# Mutations at the interface of a minibinder with Bacillus CgeA

The starting design is an 81-residue minibinder that lays its fourth strand along a strand of the target, the Bacillus protein CgeA. Its first helix meets a target helix, and its C-terminal loop lies against the target's C-terminal end. All structures and binding outcomes here are computed, not measured.

Target sequence: MFLCNLFGCSGTACHIFKNLLPGTVVTVTGKSGNIIGPATFTDFDANSCTVTLVEEISVSPPTTSVTKISCKEIESVTFII

Starting design: GKIIESPDRIVFYLGDKLIIEAILDPETKEPTATLFFFKEIPESDKEKYKEIYNVIEEIAELAEKRGYYAPNKKAIKYNNN

The two are predicted to dock like this:
Amino acid sequence: MFLCNLFGCSGTACHIFKNLLPGTVVTVTGKSGNIIGPATFTDFDANSCTVTLVEEISVSPPTTSVTKISCKEIESVTFII
Amino acid sequence: GKIIESPDRIVFYLGDKLIIEAILDPETKEPTATLFFFKEIPESDKEKYKEIYNVIEEIAELAEKRGYYAPNKKAIKYNNN
């Protein structure tokens, strides 16, 4: 553990999410192959390295799903540019 | 890095590693970009991150020249810090 993650959110994905505008609709792929999205990126917590993604899964009644994923576990992010 | 345009996508490589792939969908006229995090870029390498952020905007502009609508080309704010 030499260059480490002792100081929080090192890594390219974390750098990207630190600078991503909240409200952006994204789909993320995790390193385990899990896919989250399309979802709204609402928050990045630099203390826990946690990305918050909010999915609307129903409109009648309105239902949302909130997913929290470590930015260190994100392999790719997709959005309309 | 290197940007390569083709009829259905615009891609950006750092060396031989695909970093950004923007798929051009002729039906929606909106480019869908995927950022891949397989290559770790050191947090201290400000110039490499600046290049990636500039390339996102450049890909969006190239897509707009081809008649695509790129509403989120500023979704990642480059921070000079």
């Amino acid at each position: 553990m030499f260059l480490c993650n002792l100081f929080g959110c090192s890594g390219t994905a974390c750098h990207i999410f630190k600078n991503l505008l909240p409200g952006t609709v994204v789909t993320v792929t995790g390193k385990s192959g899990n896919i989250i999205g399309p979802a709204t990126f609402t928050d990045f917590d630099a203390n826990s390295c946690t990305v918050t993604l909010v999915e609307e899964i129903s409109v009648s009644p309105p239902t949302t799903s909130v997913t929290k994923i470590s930015c260190k576990e994100i392999e790719s992010v997709t959005f309309i540019i | 890095g290197k940007i390569i345009e083709s009829p259905d996508r615009i891609v950006f490589y750092l060396g031989d590693k695909l970093i950004i792939e923007a798929i051009l969908d002729p039906e929606t006229k909106e480019p869908t970009a995927t950022l891949f995090f397989f290559k770790e870029i050191p947090e201290s390498d400000k110039e490499k991150y600046k290049e990636i952020y500039n390339v996102i905007e450049e890909i969006a502009e190239l897509a707009e020249k081809r008649g695509y609508y790129a509403p989120n080309k500023k979704a990642i704010k480059y921070n000079n810090n």

Binder A33, L35 and F37 form backbone hydrogen bonds with target F79, V77 and E75, respectively. Each design is made from, and compared with, the best one so far, called the incumbent. Mutations are always in the binder, and target residues are identified as such.

## 1. A33->S, N72->W, K77->Y

A33 pairs with target F79 and rests against I81, N72 hydrogen-bonds to target I80 and I81, and the K77 backbone bonds to target N19. Predicted affinity falls sharply relative to the incumbent. No reliable pose emerges, so the cause is uncertain, although tryptophan may be too bulky to replace asparagine here.

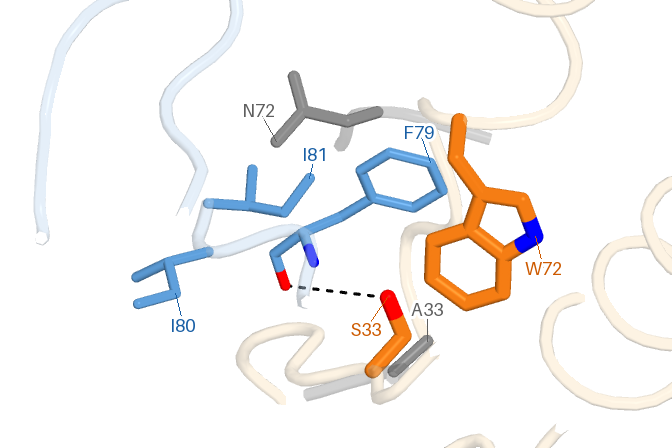
A33->S and N72->W near target F79, I80 and I81, with old side chains gray, new ones orange and target residues blue. Here and below, any dashes link polar atoms that lie close in one sampled model; some don't hold up in repeat predictions, and the text doesn't count them.

## 2. A33->V, I41->V, Y53->A

A33 lies against target I81, the I41 backbone bonds to target T12, and Y53 contacts target H15, I16 and N19. This binder is predicted to stick about as well as the incumbent, which is retained. Both valines preserve the old contacts, while A53 loses contact. Gains elsewhere, including binder Y78 against target N19, may compensate.

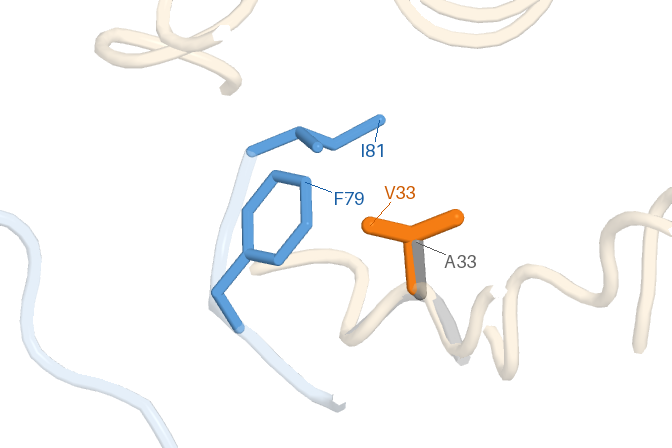
A33->V beside target F79 and I81.

## 3. L35->A, F37->H, Y53->W

L35 touches target I16, V77 and F79, F37 spans the target's helix and strand, and Y53 hydrogen-bonds to target H15 and N19. The predicted advantage goes to the incumbent by a wide margin. The variant cannot be placed with confidence. Shrinking L35 and making position 37 polar plausibly removes essential hydrophobic packing.

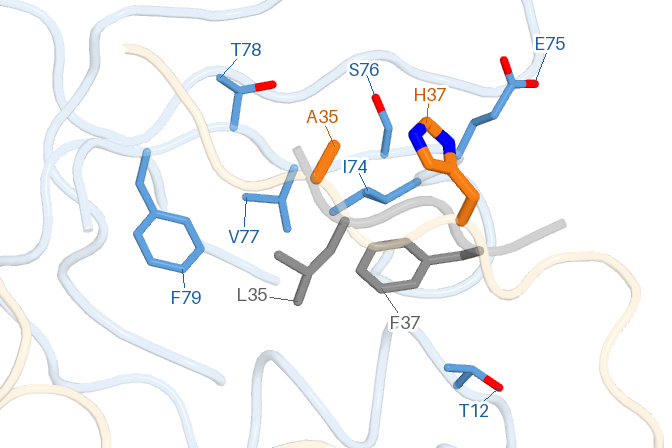
F37->H and L35->A, overlaid on the earlier pose, near target T12 and I74 to F79.

## 4. K39->D, Y49->I, I76->L

K39 bonds through its backbone to target T12, Y49 contacts target T12 and H15, and I76 touches target I16, N19, L20 and F79. This mutant should bind more avidly in the model and becomes the incumbent, carrying all three mutations forward. D39 forms a salt bridge with target K31, I49 keeps only the H15 contact, and L76 loses F79. The charge reversal may suit the nearby lysine, but its effect is not isolated.

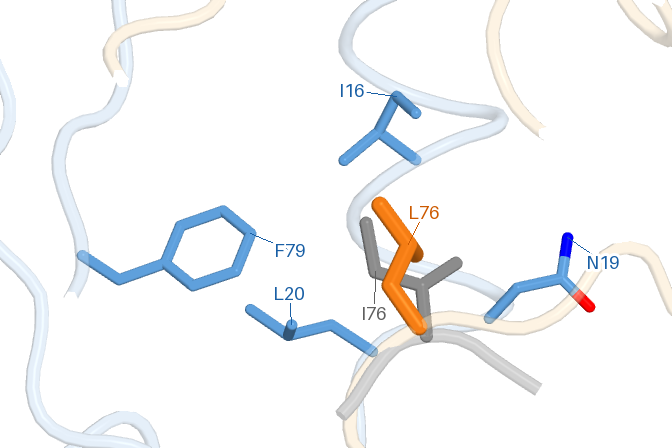
I76->L among target I16, N19, L20 and F79.

## 5. I49->F, P71->A

I49 rests on target H15, and P71 on target I80. Computed affinity drops steeply. F49 additionally reaches target T12, but A71 loses contact and binder N72 loses its hydrogen bonds to target I80 and I81. Proline's rigidity may hold this loop in position.

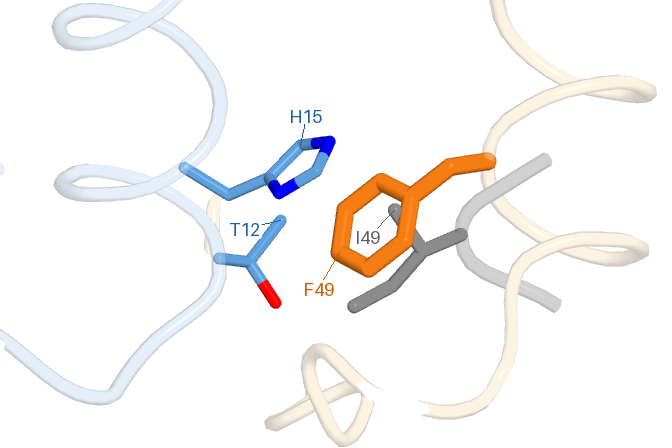
I49->F beside target T12 and H15.

## 6. P31->D, A33->M

Both P31 and A33 touch target I81, and P31 also bonds to its backbone. The resulting binder is predicted to stick less well than the incumbent. D31 loses contact, and M33 retains only its backbone pairing with target F79. A carboxylate and a long side chain probably fit poorly around the target's terminal isoleucine.

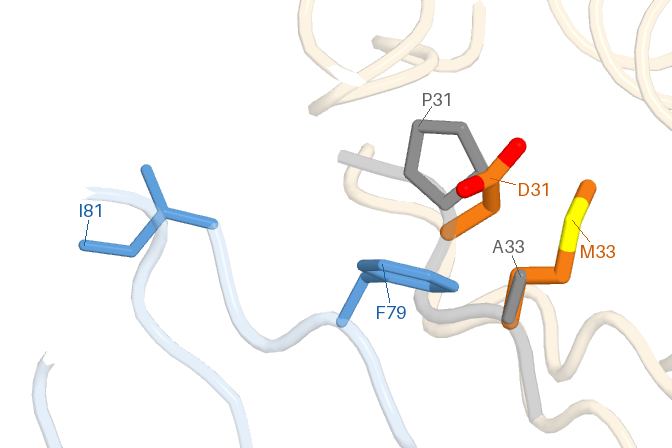
A33->M and P31->D near target F79 and I81.

## 7. F36->R, I41->L, A75->I

F36 lies on target S76, I41 grazes target T12, and A75 pairs with the backbone of target L21. The modelled comparison favors the incumbent. I75 adds packing against target L20, T24 and F79, but R36 makes only glancing contact, L41 makes no lasting contact, and binder Y53 loses contacts with target H15. These losses may outweigh the added packing.

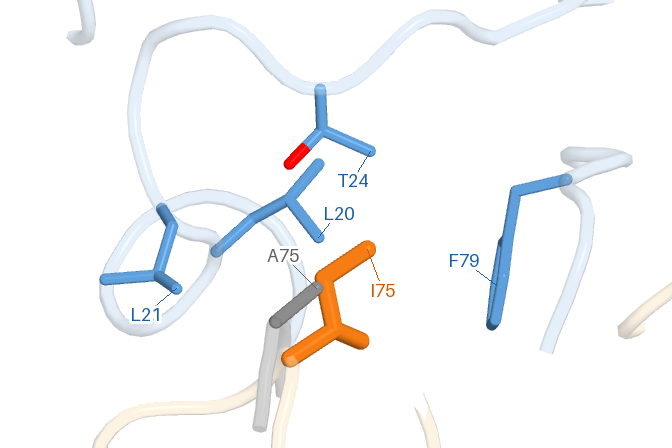
A75->I among target L20, L21, T24 and F79.

## 8. P31->L, A33->D, T34->N

P31 and A33 flank target I81, while T34 hydrogen-bonds to target T78. The mutant is expected to bind far less avidly. N34 preserves the T78 bond, but L31 loses the backbone bond to I81 and D33 no longer touches that residue. Placing a charge beside this hydrophobic patch is a likely cost.

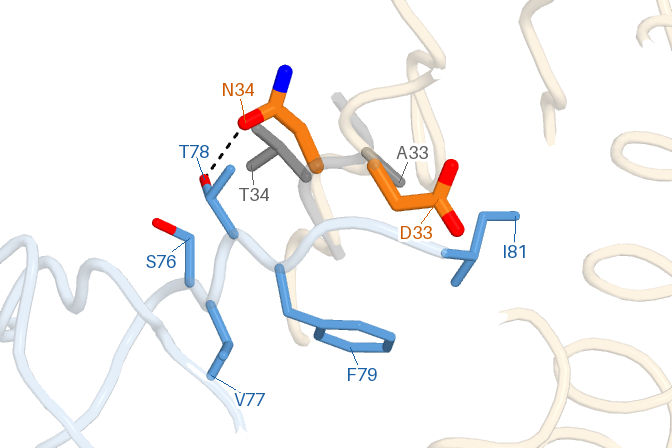
A33->D and T34->N along target S76 to F79 and I81.

## 9. F37->L, A75->L

F37 contacts target T12, A13, I16 and I74 to V77, and A75 bonds to target L21. Predicted affinity falls far below the incumbent's. L37 keeps only its backbone bond to target E75, while L75 trades the L21 bond for contact with target T24. Hydrophobicity alone seems insufficient at position 37, where the ring's breadth may matter.

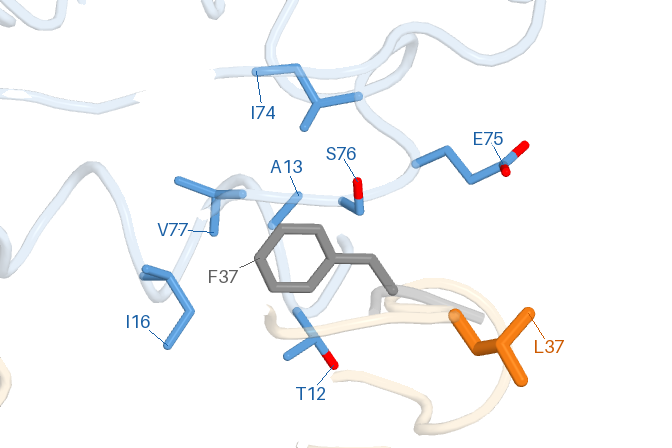
F37->L facing target T12, A13, I16 and I74 to V77.

## 10. A33->Y, L35->T, E43->S

A33 and L35 pair with target F79 and V77, and E43 touches target H15. In the model, this binder sticks much worse than the incumbent. Y33 and T35 both contact target T78, and S43 loses contact. Binder T34 and F36 take over the backbone pairing, suggesting that the strand slips by one residue and abandons its original hydrophobic fit.

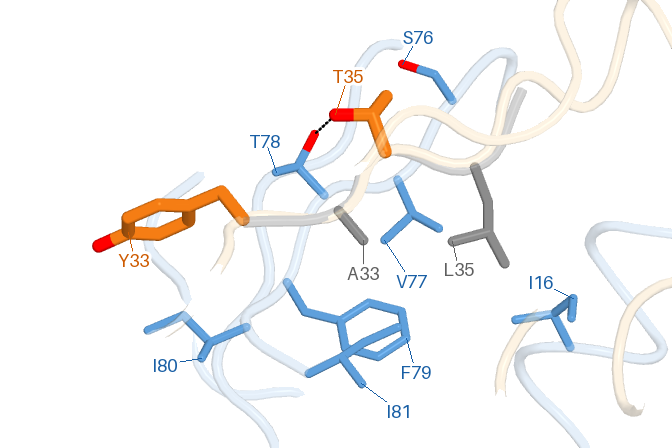
L35->T and A33->Y near target I16 and S76 to I81.

## 11. F37->N, I59->L

F37 sits between the target's helix and strand, whereas I59 only brushes target I81. The incumbent holds a large predicted advantage. L59 remains similarly peripheral, but N37 merely grazes target E75. The likeliest explanation is that a small polar amide cannot replace the ring's packing.

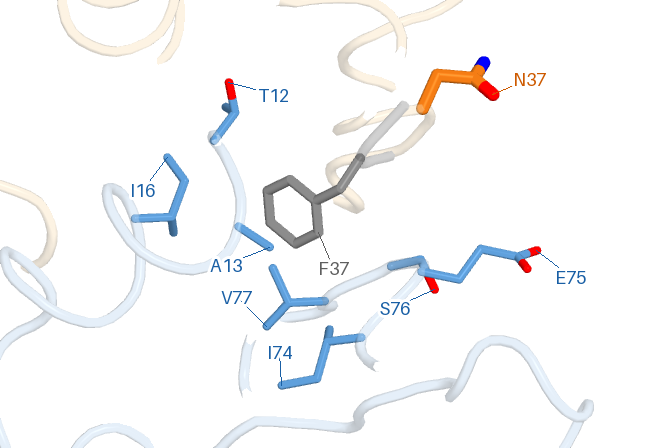
F37->N facing target T12, A13, I16 and I74 to V77.

## 12. A33->K, F36->E, D39->R

A33 touches target I81, F36 covers target S76, and D39 forms a salt bridge with target K31. This mutant should bind much less avidly, according to a model that yields no dependable pose. Arginine may repel target K31, and the other mutations put charges at formerly nonpolar contacts.

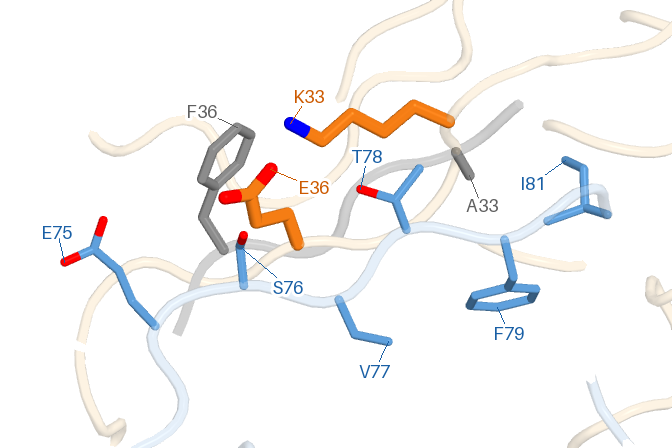
F36->E and A33->K, overlaid on the earlier pose, along target E75 to F79 and I81.

## 13. A75->Q, N79->S

A75 makes a backbone bond to target L21, and N79 lightly touches target N19. Computed affinity declines. Q75 keeps that bond, packs against L21 and hydrogen-bonds to target T24, while S79 stays marginal. Binder P71 loses contact with target I80, so the larger side chain may displace the loop.

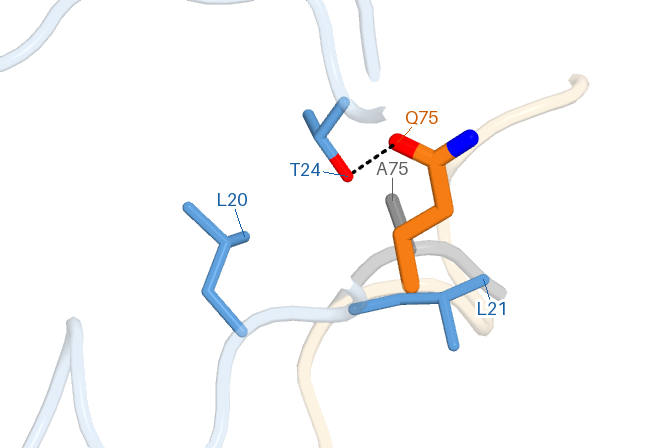
A75->Q near target L20, L21 and T24.

## 14. T32->V, K74->D

T32 skims target T78, F79 and I80, and K74 has no persistent target contact. This binder is predicted to stick better and becomes the incumbent, with both mutations retained. Neither position changes its contacts, although binder A70 gains packing on target I81 as P31 loses it. The contacts do not explain the improvement; valine's preference for strands could contribute.

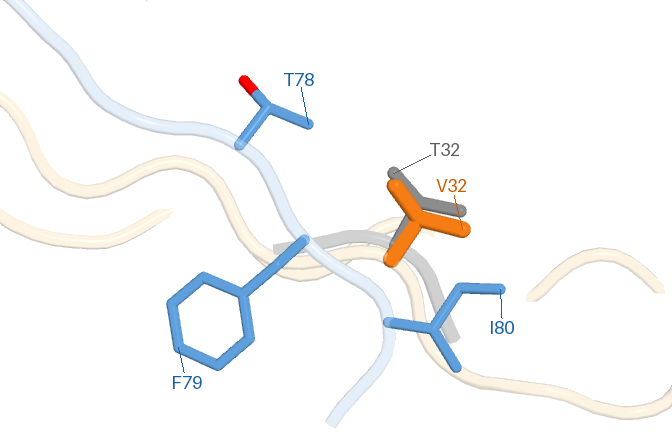
T32->V beside target T78, F79 and I80.

## 15. S44->D, A75->I

S44 has no regular contact with the target, and A75 pairs with target L21. The predicted advantage lies with the incumbent. D44 grazes target S10 and G11, and I75 packs against target L20, L21 and F79. Binder F38, Y53 and I59 each lose packing, again suggesting that bulk at position 75 has costs elsewhere.

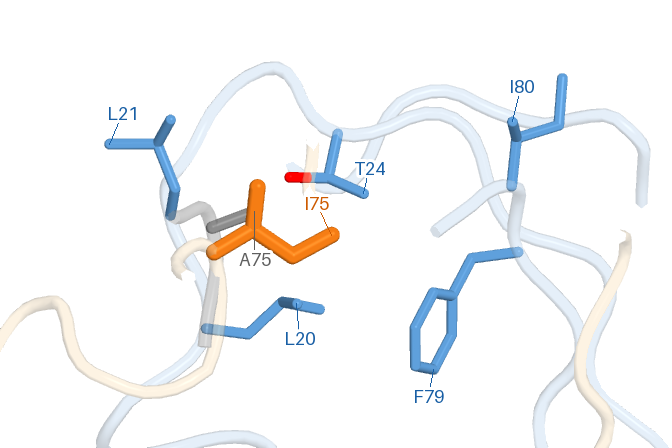
A75->I among target L20, L21, T24, F79 and I80.

## 16. F37->T, I52->V

F37 reaches across target T12, A13, I16 and I74 to V77, while I52 just touches target T12 and I16. The mutant is expected to bind far less avidly. T37 adds a hydrogen bond to the target E75 backbone but misses I16, I74, S76 and V77, and V52 loses contact. The polar bond apparently cannot repay the lost packing.

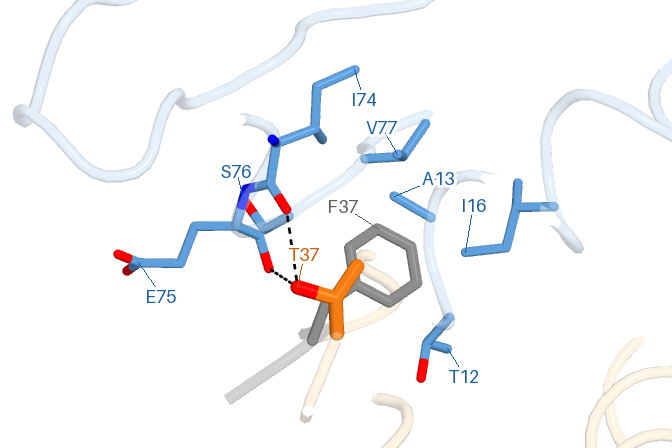
F37->T facing target T12, A13, I16 and I74 to V77.

## 17. P31->K, F36->I

P31 bonds to the backbone of target I81, and F36 lies on target S76. Modelled affinity falls sharply. Binder K31 loses contact, I36 only brushes target S76 and V77, and binder A70 leaves target I81. Both the proline's constraint and the ring's coverage may be missed.

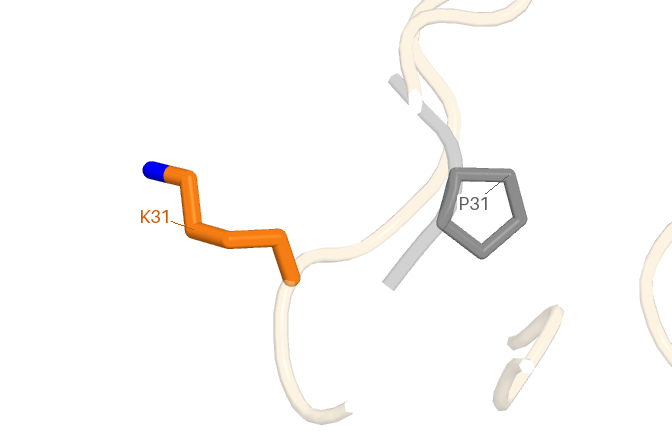
P31->K, with the old binder overlaid on the new pose and no target residue near enough to draw.

## 18. P31->K, S44->D

P31 pairs with target I81, while S44 makes no sustained contact. This binder is predicted to stick much worse than the incumbent. Binder K31 hydrogen-bonds to the I81 backbone, but binder I59 and A70 lose their packing there, and D44 gains no lasting contact. Proline may help organize the binder around the target's terminus.

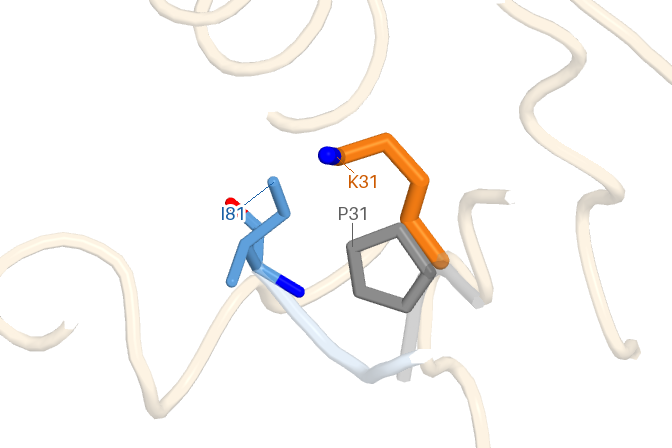
P31->K beside target I81.

## 19. V32->T, F37->M, N72->S

V32 skims target T78 to I80, F37 bridges the target's helix and strand, and N72 hydrogen-bonds to target I80 and I81. The computed comparison strongly favors the incumbent. T32 remains peripheral, M37 misses target I16, I74 and S76, and S72 loses the hydrogen bonds. Flexible methionine probably fills the site incompletely, and the loss at position 72 may add to the cost.

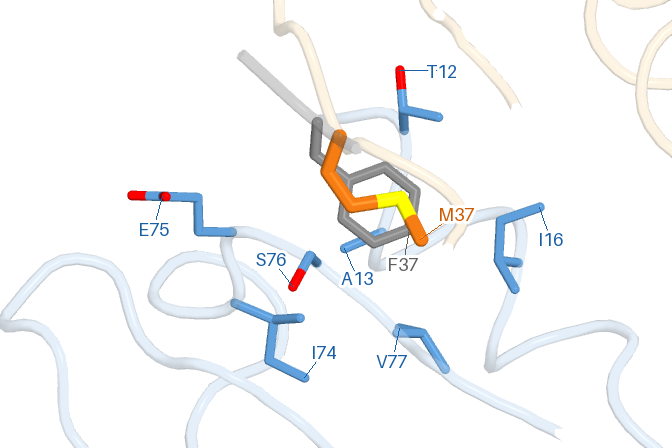
F37->M facing target T12, A13, I16 and I74 to V77.

## The final design and what the target favors

Design 14 is the best overall, with a confidently modelled interface and better predicted binding than the start. It carries T32->V, K39->D, Y49->I, K74->D and I76->L.

Final sequence: GKIIESPDRIVFYLGDKLIIEAILDPETKEPVATLFFFDEIPESDKEKIKEIYNVIEEIAELAEKRGYYAPNKDALKYNNN

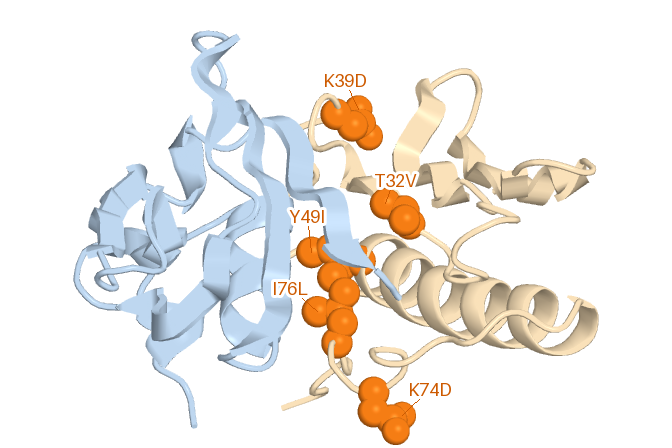
The final complex, with the target pale blue, the binder pale orange and side chains that differ from the start as orange spheres.

Because mutations were always combined, preferences at individual positions are inferences. The predictions favor a binder strand paired in register with target E75, V77 and F79. Phenylalanine at binder position 37 is the clearest preference: it spans the target's helix and strand, and every design replacing it fares far worse. Beside it, the predictions favor F36 over target S76, L35 against target I16 and F79, and a small nonpolar residue, alanine or valine, at position 33.

Around target I80 and I81, they favor keeping binder P31, P71 and the hydrogen-bonding N72. Along the target helix, aliphatic binder I49 and L76 suit the best design, whereas Y53 can be lost in at least one combination without a clear penalty. An acidic residue near target K31 also appears suitable, with binder E40 supplying the salt bridge in the final model in place of D39.

The predictions disfavor charged or bulky residues at binder position 33, replacement of the F36 or F37 rings, and enlargement of A75, even when the larger side chain makes additional contacts.